User: The target is EthD domain-containing protein, from Novosphingobium, and the binder is an 83-residue minibinder.
Target sequence: MLIVLGFYRRRPDLSIEQFRTHWRDVHGPLIKRITDAHGLLLRYVQHHLTPDETYPFQEGVTAGAAGGFDGFSEGWFENEQTRDAYFALPAMKTETLEDERQFIDVSATRWVTLDSQHTIISGPSELLINYAQERQSAPVI
Starting binder sequence: MSEIQRRNLEKARKTAEGKDELAEEIVKKIKEIIEAGAEDAAAELKAAMKEYKAKSGGPDNAKEILGYASVILRELRKEEARR

Predicted starting complex, target first:
């Protein structure tokens, strides 16, 4: 199992809402369609960051993401060969790249493959995680 | 042949179709290795993939084929580990 993270900053001319809407509703379905046709990508999750995070998590810790990232993607592959194959797909090199230019400042994009992953606390089931995410739009009190 | 092996072989075949002789040869060899069902099938496939990567130079279509082949290799290793 090999996990790739992609960190994205929105284009300067877009609002955070324009970025989030395009990523979820245009780019997401594009990735789904390409993956349904070709396989190779096993899991794809979009992580939408809280805009302008100011929560004081700990004394002396700066809130918000360094580099001004607005989100990151999480992609799962069987191995390095399936990762390389996926990014070599013509659709990934053309359609996906063209769509990214519509909402991403590509000069700020960072990609990293995870070296290892260690689950320390198992957390709730995926069903409970999805329920909590659906309630994310509820007013913060 | 498992369902996972069959699906990945078909995707590799479609990628190779009409591209070049090396691509068509490796897909044919993958199929032959799976169908033969030898006890060393995983080792044979790994060696064939290494040779194909070296001979092709790793263009995009070769990367695609090697990706599908790597899933087939993992399935062969799982089968061998169960014996």
């Amino acid at each position: 199992m090999l996990i790739v993270l992609g960190f994205y900053r929105r284009r300067p001319d877009l609002s955070i809402e324009q970025f989030r809407t395009h990523w979820r509703d245009v780019h997401g379905p594009l990735i789904k369609r390409i993956t349904d046709a070709h396989g190779l990508l096993l899991r794809y999750v979009q992580h939408h960051l809280t805009p302008d995070e100011t929560y004081p998590f700990q004394e002396g810790v700066t809130a918000g993401a360094a580099g001004g990232f607005d989100g990151f993607s999480e992609g799962w592959f069987e191995n390095e060969q399936t990762r390389d194959a996926y990014f070599a797909l013509p659709a990934m090199k053309t359609e996906t790249l063209e769509d990214e230019r519509q909402f991403i400042d590509v000069s700020a994009t960072r990609w990293v493959t995870l070296d290892s992953q260690h689950t320390i606390i198992s957390g709730p089931s995926e069903l409970l995680i999805n329920y909590a995410q659906e309630r994310q739009s509820a007013p913060v009190i | 042949m498992s369902e996972i092996q069959r699906r990945n072989l078909e995707k590799a075949r479609k990628t190779a179709e009409g591209k070049d002789e090396l691509a068509e040869e490796i897909v044919k060899k993958i199929k032959e290795i799976i169908e033969a069902g030898a006890e060393d099938a995983a080792a044979e496939l790994k060696a064939a993939m290494k040779e194909y990567k070296a001979k092709s130079g790793g263009p995009d279509n070769a990367k695609e084929i090697l990706g599908y082949a790597s899933v087939i290799l993992r399935e062969l290793r799982k089968e061998e580990a169960r014996r």
Complexes and verdicts here are computed, not measured: each binding label rests on how the interface of a predicted structure scores. The first candidate is K63P+Y68F. What happens to the binder?

Expert: Computed binding goes down sharply, and the starting design stays the current lead. Both positions are on the binder's helix 4. In the lead, K63 lies against the target's A88, while the side chain of Y68 hydrogen-bonds to the backbone of the target's H38 and rests on its L40. With both mutations, the prediction no longer settles on a binding pose, so there are no new contacts to read. Proline tends to disrupt a helix, and phenylalanine lacks tyrosine's hydroxyl; either could contribute, and the pair doesn't separate them.

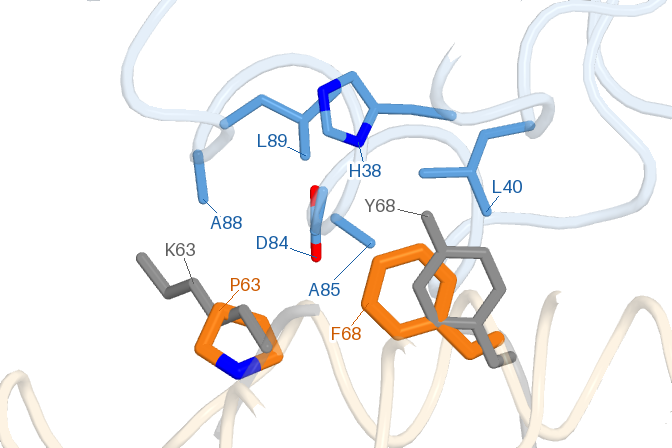
Close-up of K63P+Y68F, with the old side chains in gray, the new ones in orange and target residues including H38, L40 and A88 in blue. Only one of the repeated predictions is pictured each time, with dashes for its possible hydrogen bonds; only those that persist from model to model count as bonds in the text.

User: Next is E64G+Y68L, on the same lead. How does it do?

Expert: The modelled interaction gets much weaker, so neither mutation is kept. E64, also on helix 4, touches the target's L89 through the carbon part of its side chain, and Y68 makes the H38 and L40 contacts already described. The candidate has no reliable pose. Glycine has no side chain to offer L89, and leucine can't hydrogen-bond as tyrosine does, which probably hurts, though the shares of the two can't be told apart.

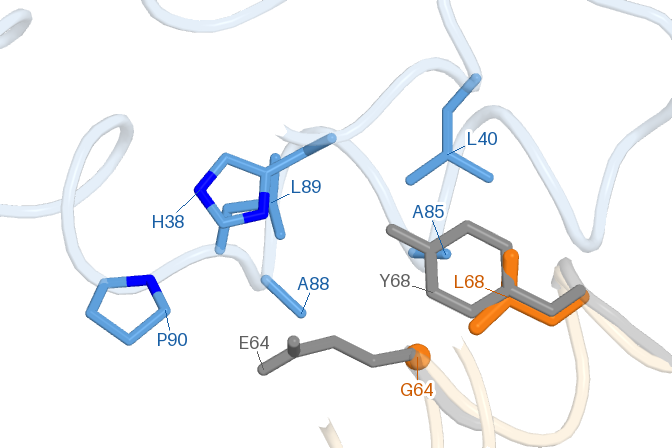
Close-up of E64G+Y68L laid onto the earlier design's pose, with target residues including H38, L40, A88 and L89.

User: What does A42S+E64I do?

Expert: Predicted binding is improved, and both mutations carry forward into a new current lead. A42 is on helix 3 and has no lasting contact with the target, either as alanine or as serine. At position 64 the change is visible: glutamate touched only L89, whereas I64 reaches the target's A85, A88 and L89. A greasy side chain plausibly suits that nonpolar patch better than a charged one. S70 loses its contact with the target's Q81 along the way. The contacts point to I64, but the mutations came together, so the credit isn't proven.

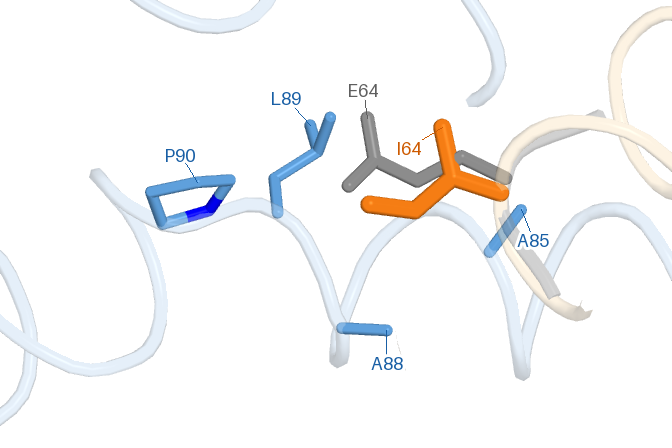
Close-up of E64I, with the target's A85, A88, L89 and P90.

User: On that lead, how does G67P+R74T fare?

Expert: It is predicted to be very harmful, and the lead is unchanged. G67 sits on helix 4 with only slight contact with the target's L40, Q81, T82 and A85. Further along the helix, R74 rests on the target's E78 and forms a salt bridge with it. No dependable pose survives the two mutations. Threonine has no charge to pair with E78, and proline is a poor fit within a helix, so both are suspects.

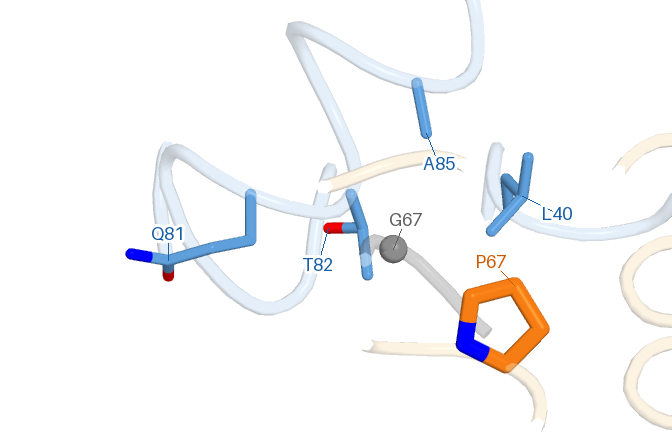
Close-up of G67P laid onto the earlier design's pose, with the target's L40, Q81, T82 and A85.

User: And K63P+I64L?

Expert: Computed binding drops by a large margin; the lead keeps K63 and I64. This time there is a pose to inspect. P63 still touches A88, and L64 still covers A85, A88 and L89, just as isoleucine did. S70 even regains Q81. What disappears is the contact of the binder's D60 with the target's A88 and K93, one helical stretch earlier. Proline may have disturbed the helix around it, but that is an inference, and the direct contacts of the two new residues don't explain the fall.

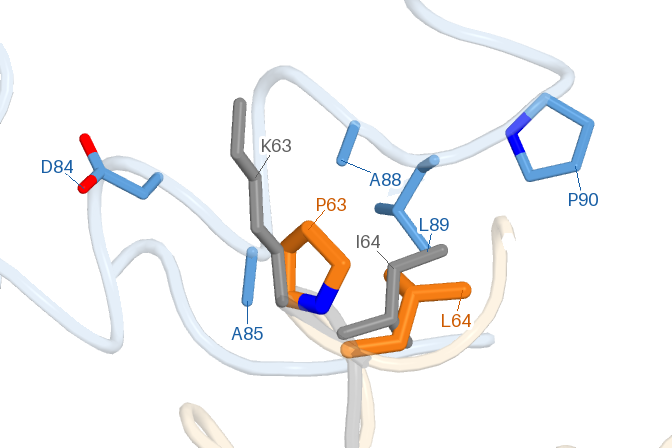
Close-up of K63P+I64L, with target residues including D84, A85, A88 and L89.

User: What about E39P+S70E?

Expert: The modelled interaction gets stronger, and the new lead carries P39 and E70. Position 39 is in a loop of the binder, away from any steady target contact before and after. On helix 4, S70 had only grazed the target's E78, N79, Q81 and T82; E70 hydrogen-bonds to N79 and lies against N79, Q81 and T82. K63 also picks up a contact with D84. A longer polar side chain can plausibly reach more of this polar stretch, but the result alone doesn't show which mutation matters.

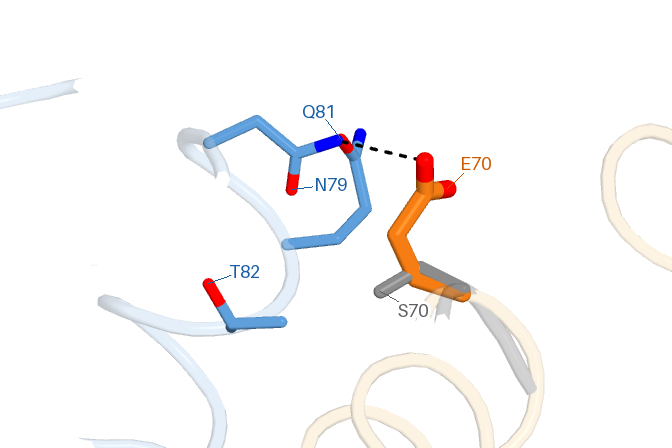
Close-up of S70E, with the target's N79, Q81 and T82.

User: Now I64L+R74E on the current lead?

Expert: Predicted binding is strongly reduced, and both mutations are dropped. Before the change, I64 covers A85, A88 and L89, and R74 holds its salt bridge with E78. Afterwards the model commits to no pose. R74E sets a negative charge where the target already has one, so repulsion from E78 is a likely contributor. Leucine kept the contacts of isoleucine in the K63P+I64L candidate, but its own effect on binding has not been isolated.

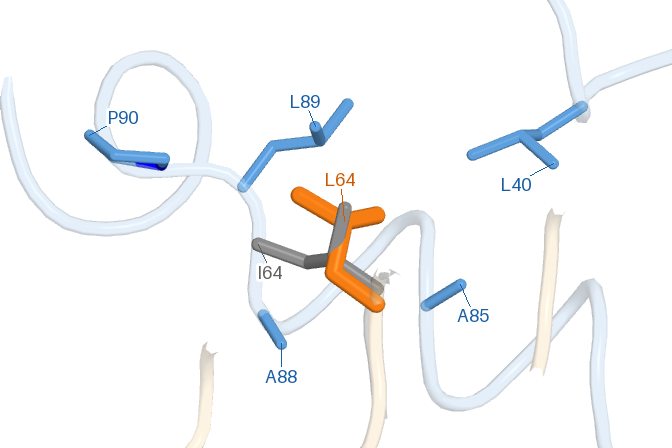
Close-up of I64L laid onto the earlier design's pose, with target residues including A85, A88 and L89.

User: The same two positions, with I64Q+R74H?

Expert: This is predicted to be very harmful too, and the lead stands. The isoleucine contacts with A85, A88 and L89 and the arginine salt bridge with E78 are what is at stake, and no trustworthy pose remains to show what replaces them. Glutamine brings a polar group to a nonpolar patch, and histidine is a less dependable positive charge than arginine. Both fit the loss, but neither can be singled out.

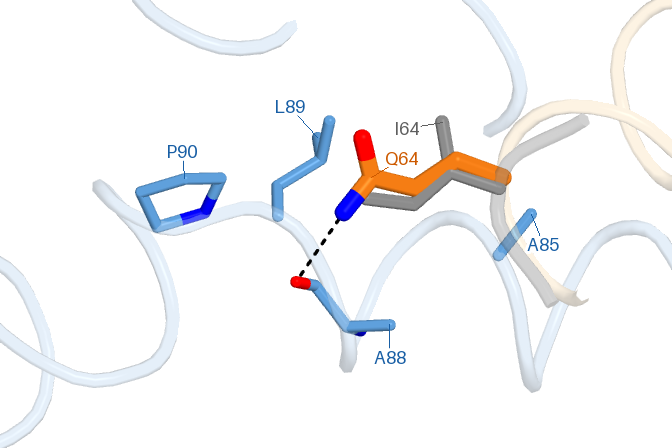
Close-up of I64Q, with the target's A85, A88, L89 and P90.

User: What if position 70 goes back, as E70S alone?

Expert: Computed binding is about the same, and the lead keeps E70. Serine gives up the hydrogen bond to N79 and the contacts with N79 and T82, holding on to Q81 only. So those extra contacts seem to add little. This also sheds light on E39P+S70E: since that gain survives without E70, P39 probably accounts for much of it. It touches nothing on the target, so the contacts don't say how; an effect on the binder's own loop is possible.

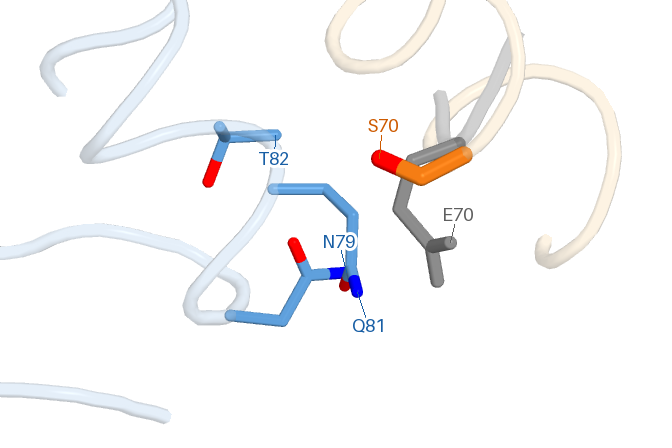
Close-up of E70S, with the target's N79, Q81 and T82.

User: Y68R, with nothing else changed?

Expert: The modelled interaction becomes far weaker, and Y68 stays. Here a single mutation is enough to cost the complex its confident pose. Tyrosine combines an aromatic face for L40 with a hydroxyl-bearing side chain that hydrogen-bonds to the backbone of H38. Arginine can hydrogen-bond, but it is charged and not aromatic, which likely makes it a poor neighbour for L40.

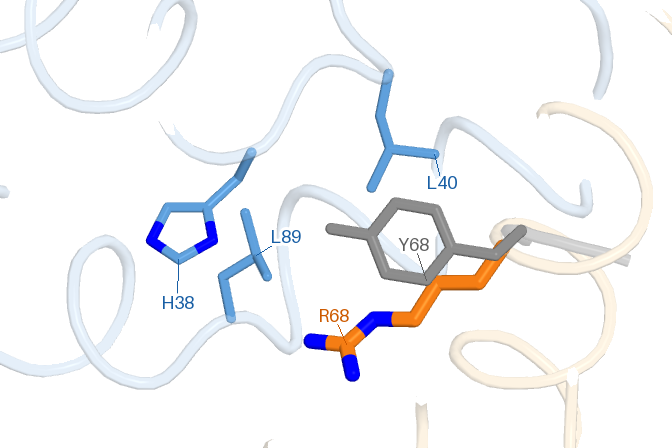
Close-up of Y68R laid onto the earlier design's pose, with the target's H38, L40 and L89.

User: How does K63Y+Y68W do?

Expert: Predicted binding falls steeply, so the lead doesn't change. K63 had been touching the target's D84 and A88, and Y68 had its usual H38 and L40 contacts; the candidate has no firm pose in which to look for either. Tyrosine at 63 removes a positive charge near the acidic D84, and tryptophan at 68 is aromatic but bulkier than tyrosine. Size and charge may both matter, and the pair leaves that open.

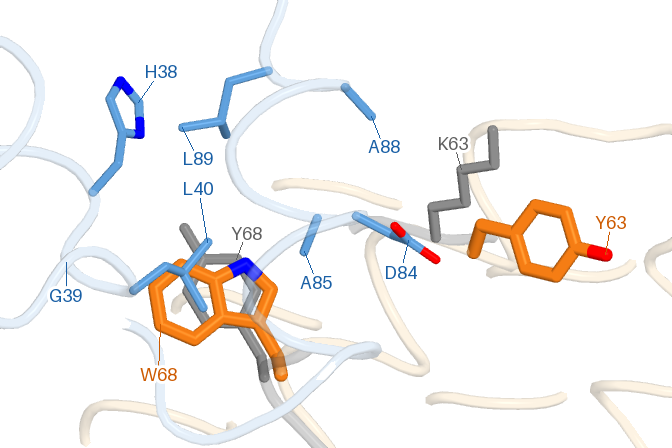
Close-up of K63Y+Y68W laid onto the earlier design's pose, with target residues including H38, L40, D84 and A88.

User: And Y68F+R74K?

Expert: Computed binding goes down, though less severely than in the candidates that lose their pose, and neither mutation is kept. F68 still rests on L40 but can no longer hydrogen-bond to the backbone of H38; the binder's K11, on helix 1, takes up a hydrogen bond there instead. K74 keeps both the contact and the salt bridge with E78. The missing tyrosine hydroxyl is therefore the likelier cause, though R74K was not tested alone.

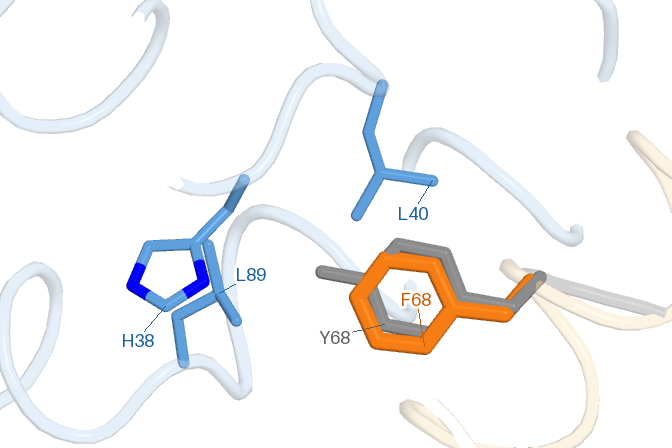
Close-up of Y68F, with the target's H38, L40 and L89.

User: What does E70R do alone?

Expert: It is predicted to be very harmful, and E70 remains. R70 loses the hydrogen bond to N79 and the contact with Q81, while keeping N79 and T82 and adding a salt bridge with E78. On paper that looks like a fair trade, so the contacts don't account for such a large drop. One possibility is that R70 and R74, both positive, now crowd the same E78.

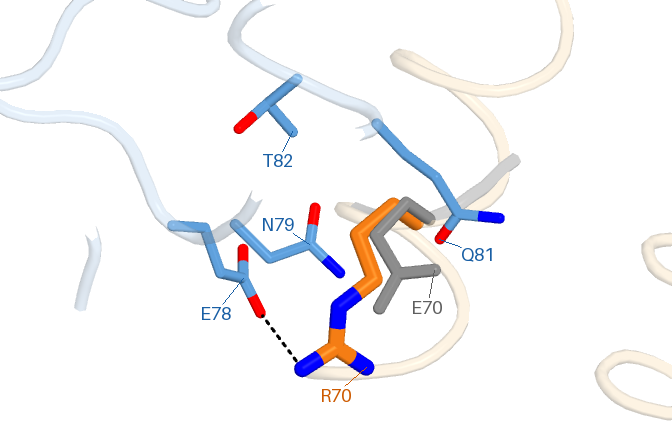
Close-up of E70R, with the target's E78, N79, Q81 and T82.

User: Over on helix 1, what about K11L?

Expert: Predicted binding is improved, and L11 joins the current lead. Both the old lysine and the new leucine lie against the target's H38. In addition, the side chain of R7, one helical stretch earlier, gains a hydrogen bond to the backbone of D36. An uncharged, greasy side chain may simply sit better against the ring of H38. As this mutation was made alone, the gain belongs to it.

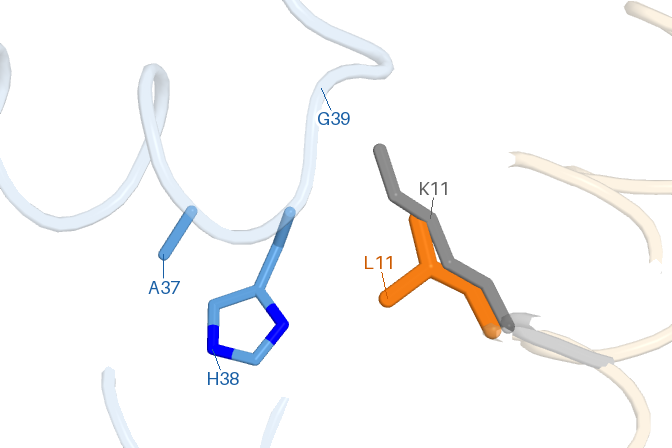
Close-up of K11L, with the target's A37, H38 and G39.

User: Next, R74P on this lead?

Expert: The modelled interaction weakens greatly, and R74 stays. P74 has no steady contact with the target, so the salt bridge with E78 is gone, and E70 loses its contacts with N79 and T82 as well. Proline can neither supply the positive charge nor sit comfortably in a helix, which would fit damage reaching beyond its own position.

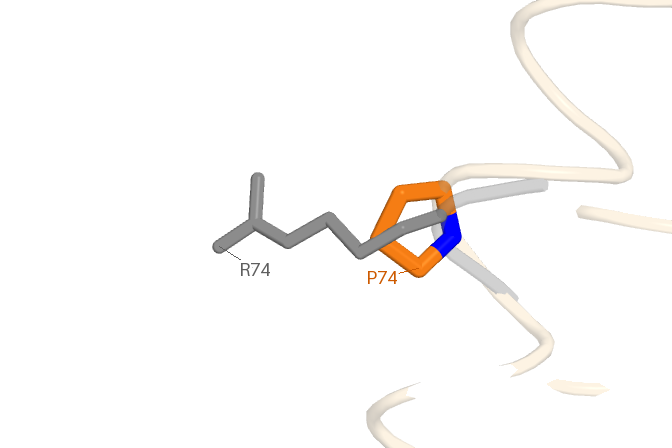
Close-up of R74P, with the old binder laid onto the new pose and no target residue near enough to be drawn.

User: How does N8F+N61D turn out?

Expert: Computed binding is much lower, and both asparagines are retained. N8 is on helix 1 and N61 on helix 4, and neither has a steady contact with the target in the lead. The new candidate gives no reliable pose, so the contacts don't explain the result, and nothing shows which mutation is to blame.

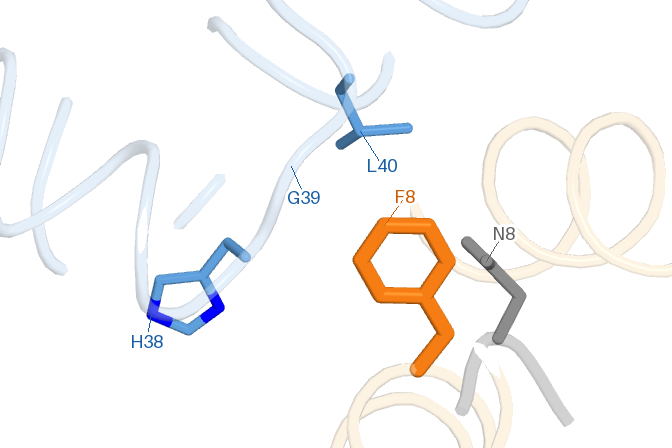
Close-up of N8F, with the target's H38, G39 and L40.

User: And E70R on the current lead, now that it has L11?

Expert: Predicted binding is again far lower, and E70 is kept. The pattern matches the one seen before K11L: the N79 hydrogen bond and the Q81 contact go, and a salt bridge with E78 appears. The harm therefore doesn't depend on whether position 11 is lysine or leucine. Crowding of positive charge beside R74 remains a plausible reading, not an established one.

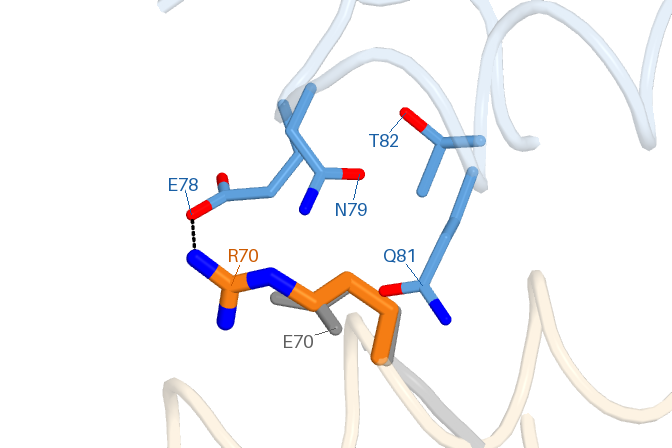
Close-up of E70R, with the target's E78, N79, Q81 and T82.

User: Which design is the overall best, and what does this target want from a binder?

Expert: The best is the lead that K11L produced. It carries K11L+E39P+A42S+E64I+S70E, and its computed binding is far better than that of the starting design.
Final binder sequence: MSEIQRRNLELARKTAEGKDELAEEIVKKIKEIIEAGAPDASAELKAAMKEYKAKSGGPDNAKIILGYAEVILRELRKEEARR

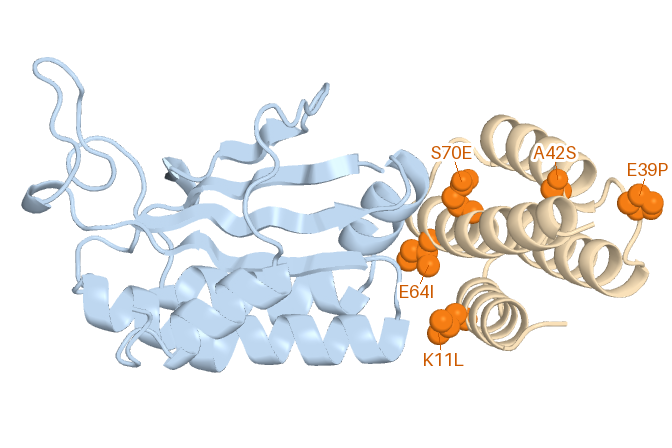
The whole final complex, with the target in pale blue, the binder in pale orange and the side chains that differ from the start as orange spheres.

Most of the modelled interface runs along the binder's helix 4, with helix 1 adding contacts around D36 and H38. At position 68 the predictions favor tyrosine, which serves both L40 and the backbone of H38. Arginine alone is far worse there, and phenylalanine, leucine and tryptophan all appear in losing pairs.

At position 64, facing A85, A88 and L89, they favor a greasy side chain. Isoleucine arrived with a gain, shared with A42S; glycine and glutamine came in losing pairs, and leucine keeps the contacts but remains unresolved. At position 11, leucine against H38 is the clearest single gain.

At position 74, a positive charge facing E78 is favored. Proline alone is very harmful, and lysine keeps the salt bridge but was only tried beside Y68F. Position 70 tolerates glutamate or serine about equally, but not arginine. D60, never mutated, pairs with K93 in the final model, and K63 touches A88, with its replacements tried only in losing pairs.

What to avoid, on these predictions, is proline within helix 4, where every candidate carrying it does far worse, and extra positive charge at position 70. Residues away from the target deserve care too: P39 probably helps without touching it, while N8F+N61D does great predicted harm from positions that had no steady contact.